# Fitting a nanobody to a DjlA N-terminal domain-containing protein

The nanobody covers a mostly helical surface where small and hydrophobic side chains lie between glutamates. This surface belongs to the target, a co-chaperone DjlA N-terminal domain-containing protein from Magnetospira sp.

Target sequence: MFLGRLNQPQKASFLAMAQKVILADGRVEESEKQLLNRRIAEMGGDIRSPAEEVYGDSNTEIFEDRSAQIIALMELYALVYADSDGDPQELAMLGPLVRDWGIEESACREIETWAALRSDDLAVGEALLESLSQ

Starting nanobody: EVQLVESGGGLVQPGGSLRLSCAASGYTSGIVFTGWYRQAPGKGREFVAAIFSSGLPLYADSVKGRFTISRDNSKNTVYLQMNSLRAEDTAVYYCAAVVLEDRPIRYWGQGTQVTVSS

This is the structural model for those sequences.
């Protein structure tokens, strides 16, 4: 959806974040695998996540502009809600990112609301991204 | 269940103004997002404007600067003030509200016609 706007290192680190979210509850659902594969294709299909980020700390520092941070969160929340109603273990994996980027709680709830609709409402997503990136 | 009733549509000349209302009833305390979509004949439904329960308004690019969304919590009503109306604003305007509890549910109103014509 918005992942094409990330640069190549950000795409790699995003993929690591997404893999950590999928692994959070100890199960990998087929729907999550398929969604992850669509995200890889959206990013150009040739993205590899660094293993140290999948199994260690996320590389939040390379997401220096607010828009990249919001894109990452929107796409991660969309992953969480792809086949669930907000798994607490998967949501907990987003906490460090929110803290590192200083994202306000209201912004997280707005992003979560958009993601929970499982909607192709690109126009709402675009407007939300623009609003939160200011 | 949430029920939404739109009102305020009508016929107006180019450059004119209208104010749409979306009155919500039922389980309104669970609403996290209320918005307006429109559908012109032969086209798909498109986003116009919305307001989150936080108060954050969102607008489609085509209406920024001309339309203003607002909310009156005491009446459970969301308003869309439409100024500088153009022929391309002609459409049926639908109110939508989202409740986010165990599952997200979107509710739609019946729609109200807006016609911008000389």
């Amino acid at each position: 959806m918005f992942l094409g706007r990330l640069n190549q290192p950000q795409k790699a680190s995003f993929l690591a974040m997404a893999q950590k979210v999928i692994l959070a509850d100890g199960r990998v659902e087929e729907s999550e695998k398929q969604l992850l594969n669509r995200r890889i294709a959206e990013m150009g299909g040739d993205i590899r996540s660094p293993a140290e980020e999948v199994y260690g700390d996320s590389n939040t520092e390379i997401f220096e502009d607010r828009s990249a941070q919001i894109i990452a969160l929107m796409e991660l929340y969309a992953l969480v809600y792809a086949d669930s109603d907000g798994d607490p273990q998967e949501l907990a994996m987003l906490g460090p990112l929110v803290r590192d980027w200083g994202i306000e709680e209201s912004a997280c709830r707005e992003i979560e609301t958009w993601a929970a609709l499982r909607s192709d409402d690109l126009a709402v997503g675009e407007a939300l991204l623009e609003s939160l990136s200011q | 269940e949430v029920q939404l009733v739109e009102s305020g549509g009508g016929l107006v000349q180019p450059g004119g103004s209208l104010r749409l209302s979306c009155a919500a009833s039922g389980y309104t305390s669970g609403i996290v997002f209320t918005g307006w979509y429109r559908q012109a004949p032969g086209k798909g439904r498109e986003f116009v404007a919305a307001i989150f329960s936080s108060g954050l308004p969102l607008y489609a690019d085509s209406v920024k600067g001309r339309f203003t969304i607002s909310r009156d919590n005491s009446k459970n009503t969301v308003y869309l003030q439409m100024n500088s109306l153009r022929a391309e604003d002609t459409a049926v305007y639908y109110c939508a509200a989202v409740v986010l509890e165990d599952r997200p549910i979107r509710y739609w109103g019946q729609g109200t016609q807006v016609t911008v014509s000389s």

All structures and outcomes here come from comparing computed models, and none is measured. Each variant is made from the template, the best design so far, and judged against it. Numbering is sequential along each chain, without an antibody scheme, and every substitution is in the binder.

## F52N and R106V

What happens with asparagine at CDR2 position 52 and valine at CDR3 position 106?

Prediction: Modelled affinity is far lower, and the template stays. Phe52 rests against target Glu110, Thr113 and Leu128, while Arg106 only grazes target Leu117. The variant cannot be placed reliably. Losing the aromatic ring is a plausible cause, though either substitution could contribute.

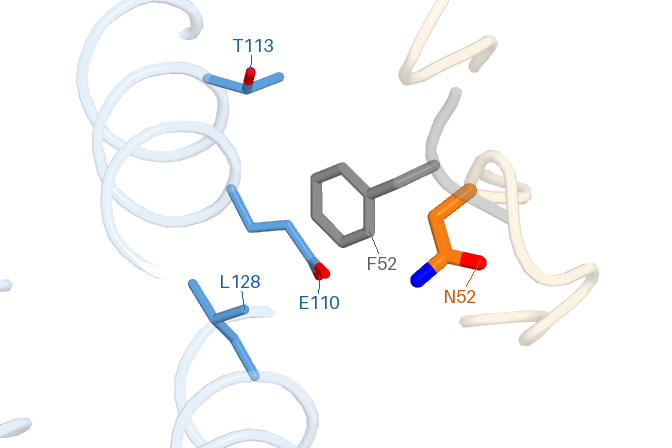
F52N is shown with the old side chain gray, the new one orange, and target Glu110, Thr113 and Leu128 blue. Here and below, any dashes link polar atoms that lie close in one sampled model; only those that persist from model to model count as bonds in the text.

## F52Y and S54R

How does CDR2 respond to tyrosine at 52 and arginine at 54?

Prediction: Expected affinity drops steeply, so neither is kept. Tyrosine adds a hydroxyl to a closely packed ring, and arginine replaces the serine that hydrogen-bonds to target Glu110. Both add bulk, but with no dependable pose, crowding is only a guess.

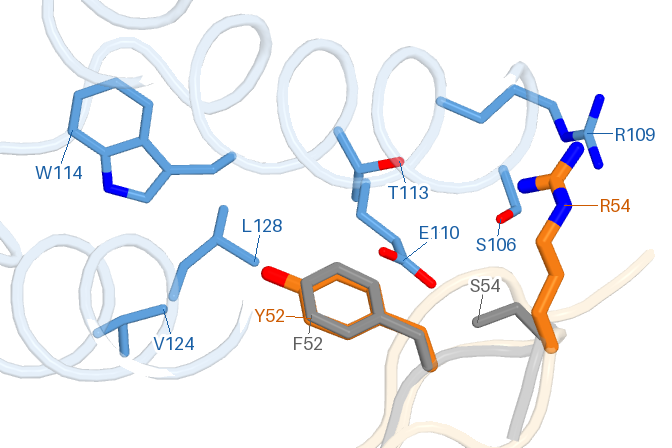
F52Y and S54R are overlaid on the earlier pose near target Glu110, Thr113 and Leu128.

## L58D

What does aspartate do in place of Leu58 in CDR2?

Prediction: It gives much lower computed affinity and is dropped. Leu58 lies against target Ala127 and Leu128, and the variant finds no convincing binding position. These nonpolar neighbors probably cannot compensate a carboxylate for the water it would shed.

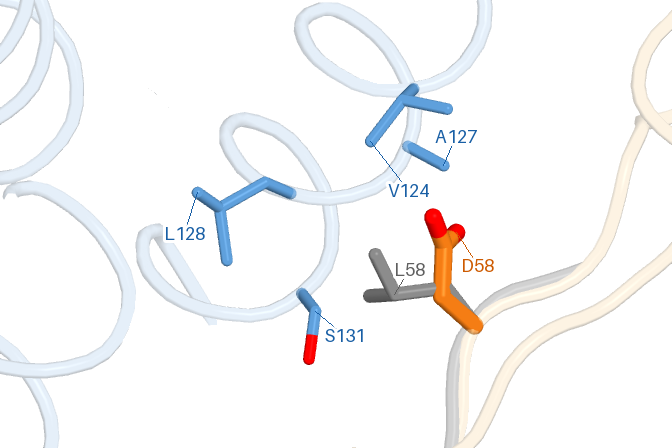
L58D is laid onto the earlier pose beside target Ala127 and Leu128.

## P104Y

What if Pro104 in CDR3 becomes tyrosine?

Prediction: Predicted affinity is higher, and this variant becomes the template. Proline contacts target Ala116 and Leu117. Tyrosine keeps Ala116 and exchanges Leu117 for target Tyr81 and Thr113. Its larger ring appears to cover surface beyond proline's reach.

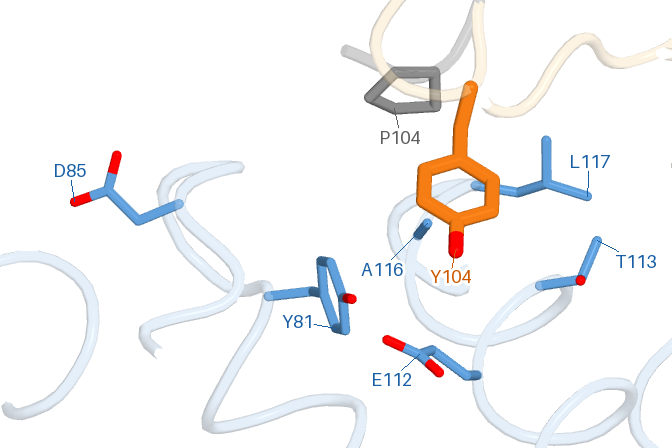
P104Y appears among target Tyr81, Thr113, Ala116 and Leu117.

## L56F

How does phenylalanine compare with Leu56 in CDR2?

Prediction: Modelled affinity is far lower, so leucine remains. In the template it fits against target Glu110 and Ser131, whereas the variant has no trustworthy pose. A rigid ring may be too bulky here, despite being similarly hydrophobic.

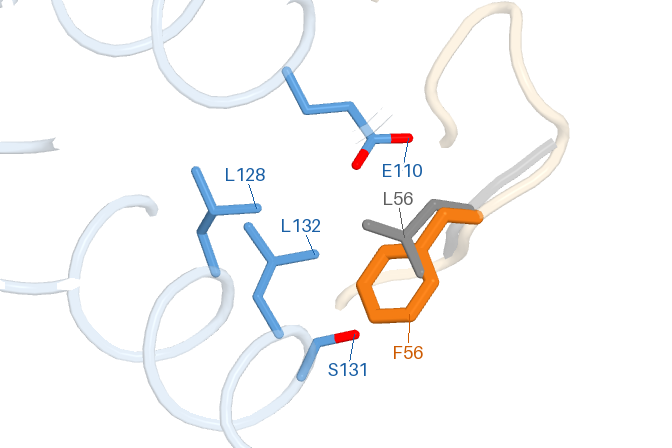
L56F is superimposed on the earlier pose near target Glu110 and Ser131.

## F33M and S54R

What follows from methionine at CDR1 position 33 and arginine at CDR2 position 54?

Prediction: Computed affinity is about the same, and the template stands. Phe33's packing on target Val124 gives way to a faint methionine contact with target Thr113. Arg54 replaces serine's hydrogen bond to target Glu110 with a salt bridge, plausibly serving the same purpose. Binder Val98 gains target Thr113, and binder Tyr104 trades target Tyr81 for Glu112. Gains and losses may cancel.

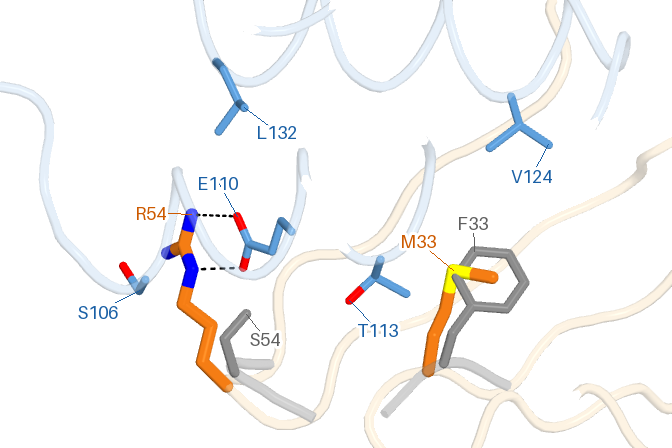
S54R and F33M are drawn with target Glu110, Thr113 and Val124.

## F52L and S54L

What if CDR2 carries leucine at both 52 and 54?

Prediction: Expected affinity is lower, and the pair is set aside. Leu52 retains target Glu110 but misses Thr113 and Leu128. Leu54 lies against target Ser106, Arg109 and Glu110, with a backbone hydrogen bond to the glutamate. New contacts form elsewhere, including binder Phe33 with target Leu117, but binder Tyr104 loses its packing. Reduced aromatic coverage may outweigh the gains.

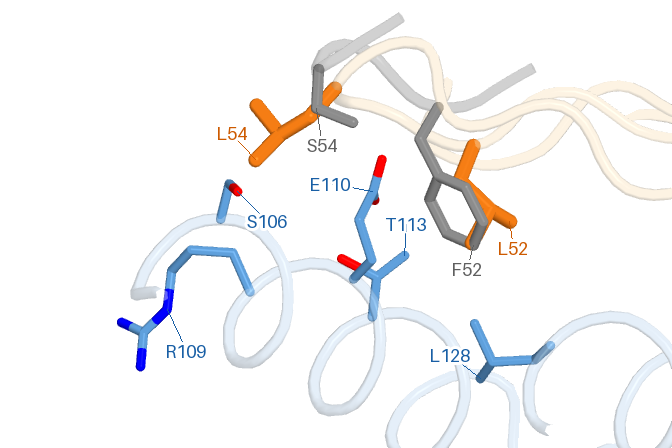
S54L and F52L appear with target Ser106, Arg109, Glu110, Thr113 and Leu128.

## F52H and Y104N

How do histidine at 52 in CDR2 and asparagine at 104 in CDR3 fare?

Prediction: They yield far lower modelled affinity and are discarded. The template's Phe52 and Tyr104 both lean on target Thr113 and its surroundings. Smaller, more polar replacements probably supply too little packing, although the uncertain complex cannot show which matters more.

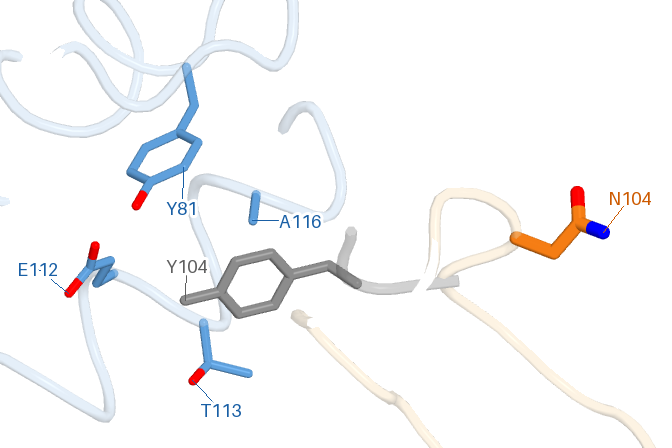
Y104N is overlaid on the earlier pose near target Tyr81, Thr113 and Ala116.

## R106G

What is the effect of glycine in place of Arg106 in CDR3?

Prediction: Predicted affinity falls sharply, and the template is unchanged. Arg106 only brushes target Leu117, so its contacts do not explain why the variant lacks a reliable pose. Glycine might make the base of the loop too flexible.

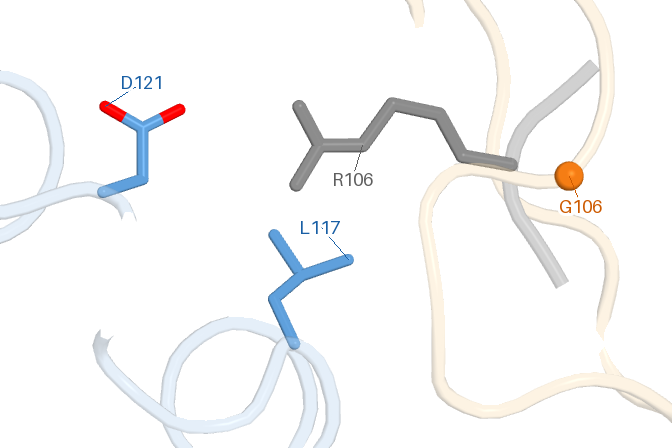
R106G is laid onto the earlier pose with target Leu117 and Asp121.

## V32I and S54Y

What comes of isoleucine at 32 in CDR1 and tyrosine at 54 in CDR2?

Prediction: Computed affinity is much lower, and neither carries forward. Like valine, Ile32 makes only glancing contact. Tyr54 lies against target Arg109 and Glu110 without serine's hydrogen bond. The binder shifts, its Phe52 leaving target Leu128 for Trp114 and Leu117, and its Tyr104 losing target Tyr81 and Thr113. The added bulk may force a poorer fit.

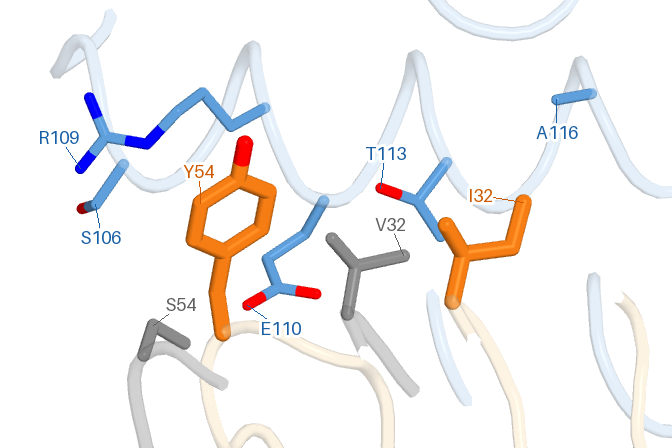
S54Y and V32I are shown with target Arg109, Glu110, Thr113 and Ala116.

## S54A

What happens when Ser54 in CDR2 becomes alanine?

Prediction: Expected affinity is far lower, so serine stays. Without the hydroxyl, the hydrogen bond to target Glu110 disappears, leaving only marginal contact. Binder Tyr104 also loses target Tyr81 and Thr113. This lone substitution suggests that the polar link helps position the wider interface.

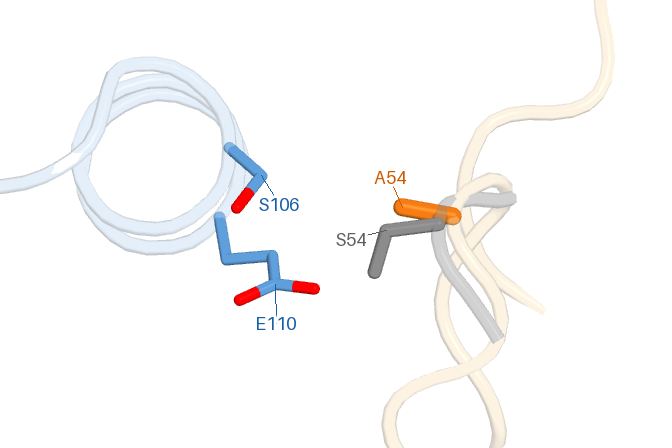
S54A is drawn beside target Ser106 and Glu110.

## Y59F

How does phenylalanine compare with Tyr59 in CDR2?

Prediction: Modelled affinity is essentially unchanged, and the template is retained. Either ring just skims target Ala127, so the tyrosine hydroxyl seems to contribute little.

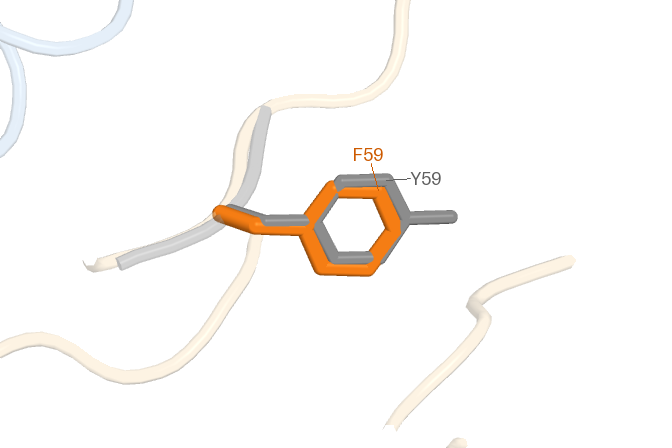
Y59F is shown with no target residue close enough to draw.

## F52K and Y59V

What do lysine at 52 and valine at 59 do in CDR2?

Prediction: Predicted affinity is much lower, and both are dropped. No credible pose emerges. Tyr59 hardly meets target Ala127, so the likelier cause is a charge where Phe52 meets target Thr113 and Leu128, though valine could also disturb the binder itself.

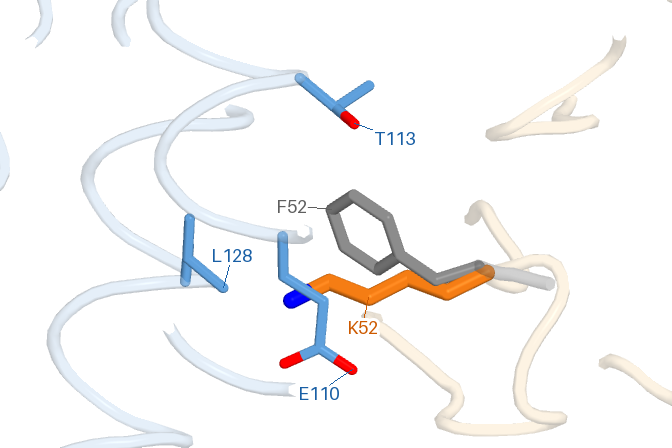
F52K is superimposed on the earlier pose near target Glu110, Thr113 and Leu128.

## L100K and R106Q

What if CDR3 takes lysine at 100 and glutamine at 106?

Prediction: Computed affinity rises, and both join the template. Neither Leu100 in the preceding template nor Lys100 touches the target consistently. Gln106 settles against target Leu117, which arginine only grazed. Binder Tyr104 leaves target Thr113 and gains packing and hydrogen bonds with target Asp85. A shorter, neutral side chain may suit the leucine better, but the two substitutions' effects cannot be separated.

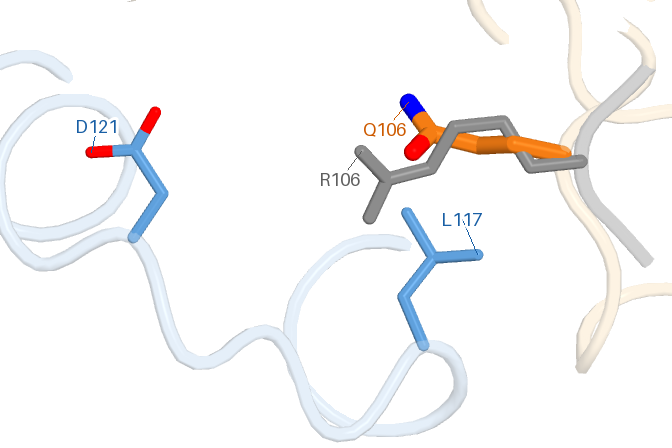
R106Q appears with target Leu117 and Asp121.

## F33M and S53A

How does methionine at 33 in CDR1 combine with alanine at 53 in CDR2?

Prediction: The pair gives higher expected affinity and enters the template. Phe33 only skims target Thr113 and Val124, whereas flexible Met33 nestles against Thr113, as binder Val32 now does. Binder Arg103 contacts target Asp85 as Tyr104 releases it. Position 53 makes no lasting contact before or after. Closer CDR1 packing may explain the gain, but F33M with S54R made little difference earlier, so methionine alone cannot be credited.

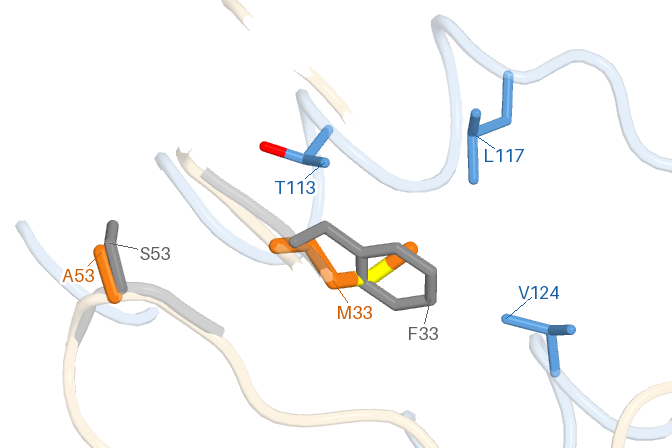
F33M and S53A are drawn with target Thr113, Leu117 and Val124.

## F52K and R103N

What results from lysine at 52 in CDR2 and asparagine at 103 in CDR3?

Prediction: Modelled affinity is far lower, and the template holds. The variant replaces both the ring against target Leu128 and the arginine against target Asp85, and its placement is uncertain. Either loss may matter, though the result echoes the earlier Lys52 variant.

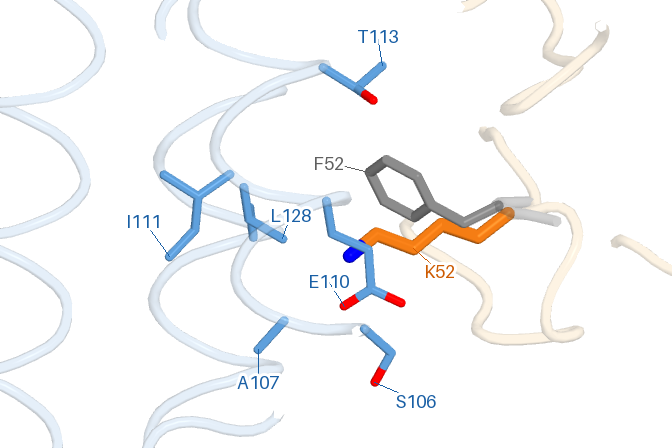
F52K is overlaid on the earlier pose among target Glu110, Thr113 and Leu128.

## L58I

How does isoleucine compare with Leu58 in CDR2?

Prediction: Predicted affinity stays about level, and leucine is kept. Both side chains lie against target Ala127 and Leu128, suggesting that nonpolar character matters more than branching. Binder Arg103 and Tyr104 lose target Asp85 and Tyr81, respectively, at no evident cost.

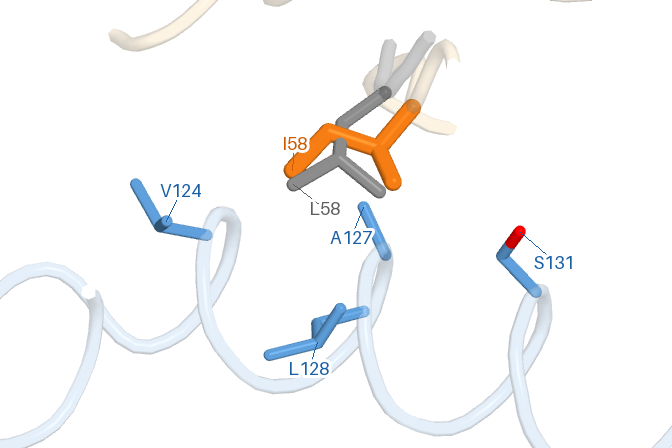
L58I is shown beside target Ala127 and Leu128.

## F52R

What does arginine do in place of Phe52 in CDR2?

Prediction: Computed affinity is much lower, so phenylalanine remains. The variant has no dependable pose. Although target Glu110 offers an opposite charge, arginine apparently cannot replace a ring that also covers target Thr113 and Leu128.

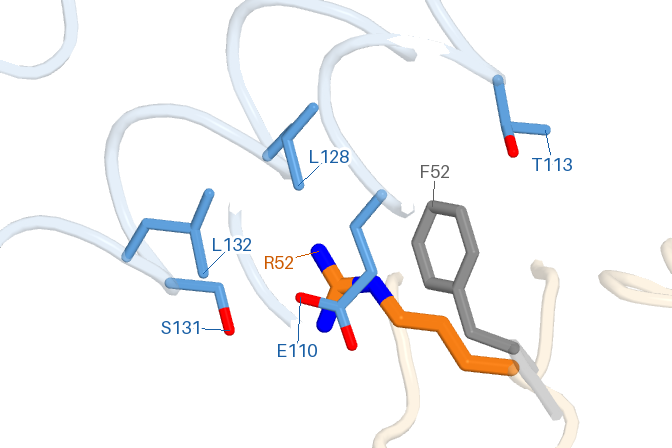
F52R is laid onto the earlier pose with target Glu110, Thr113 and Leu128.

## F33M, S53A, L100K, P104Y and R106Q together

The best design carries these substitutions. Its predicted affinity is far higher than the starting nanobody's, and its interface is modelled with confidence.

Final nanobody: EVQLVESGGGLVQPGGSLRLSCAASGYTSGIVMTGWYRQAPGKGREFVAAIFASGLPLYADSVKGRFTISRDNSKNTVYLQMNSLRAEDTAVYYCAAVVKEDRYIQYWGQGTQVTVSS

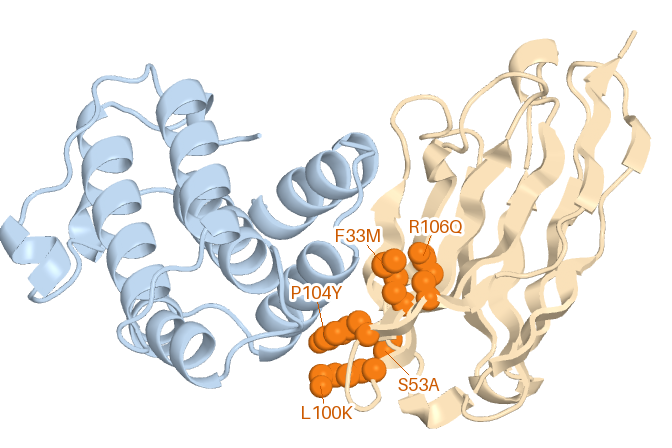
The whole final complex shows the target in pale blue, the binder in pale orange, and side chains that differ from the start as orange spheres.

## What does this target want from a binder?

The predictions favor broad nonpolar packing with well-placed polar links. In CDR2, that means phenylalanine at 52 over target Glu110, Thr113 and Leu128, leucine at 56, and leucine or isoleucine at 58. Position 54 appears to need a side chain that bonds to target Glu110: serine, or possibly arginine.

In CDR3, they favor Tyr104 across target Tyr81, Glu112, Thr113 and Ala116, with binder Val98 and Gln106 against target Leu117. In CDR1, Val32 and Met33 cover target Thr113. Gln106 is supported only together with Lys100, and Met33 only with Ala53. The framework also takes part, though no variant tests it: Phe47 covers target Ala123 and Val124, and Lys64 forms a salt bridge with target Glu130, near the like-charged binder Asp61.

The predictions argue against replacing Phe52, putting aspartate at 58, enlarging 56 to phenylalanine, trimming 54 to alanine, or placing glycine at 106.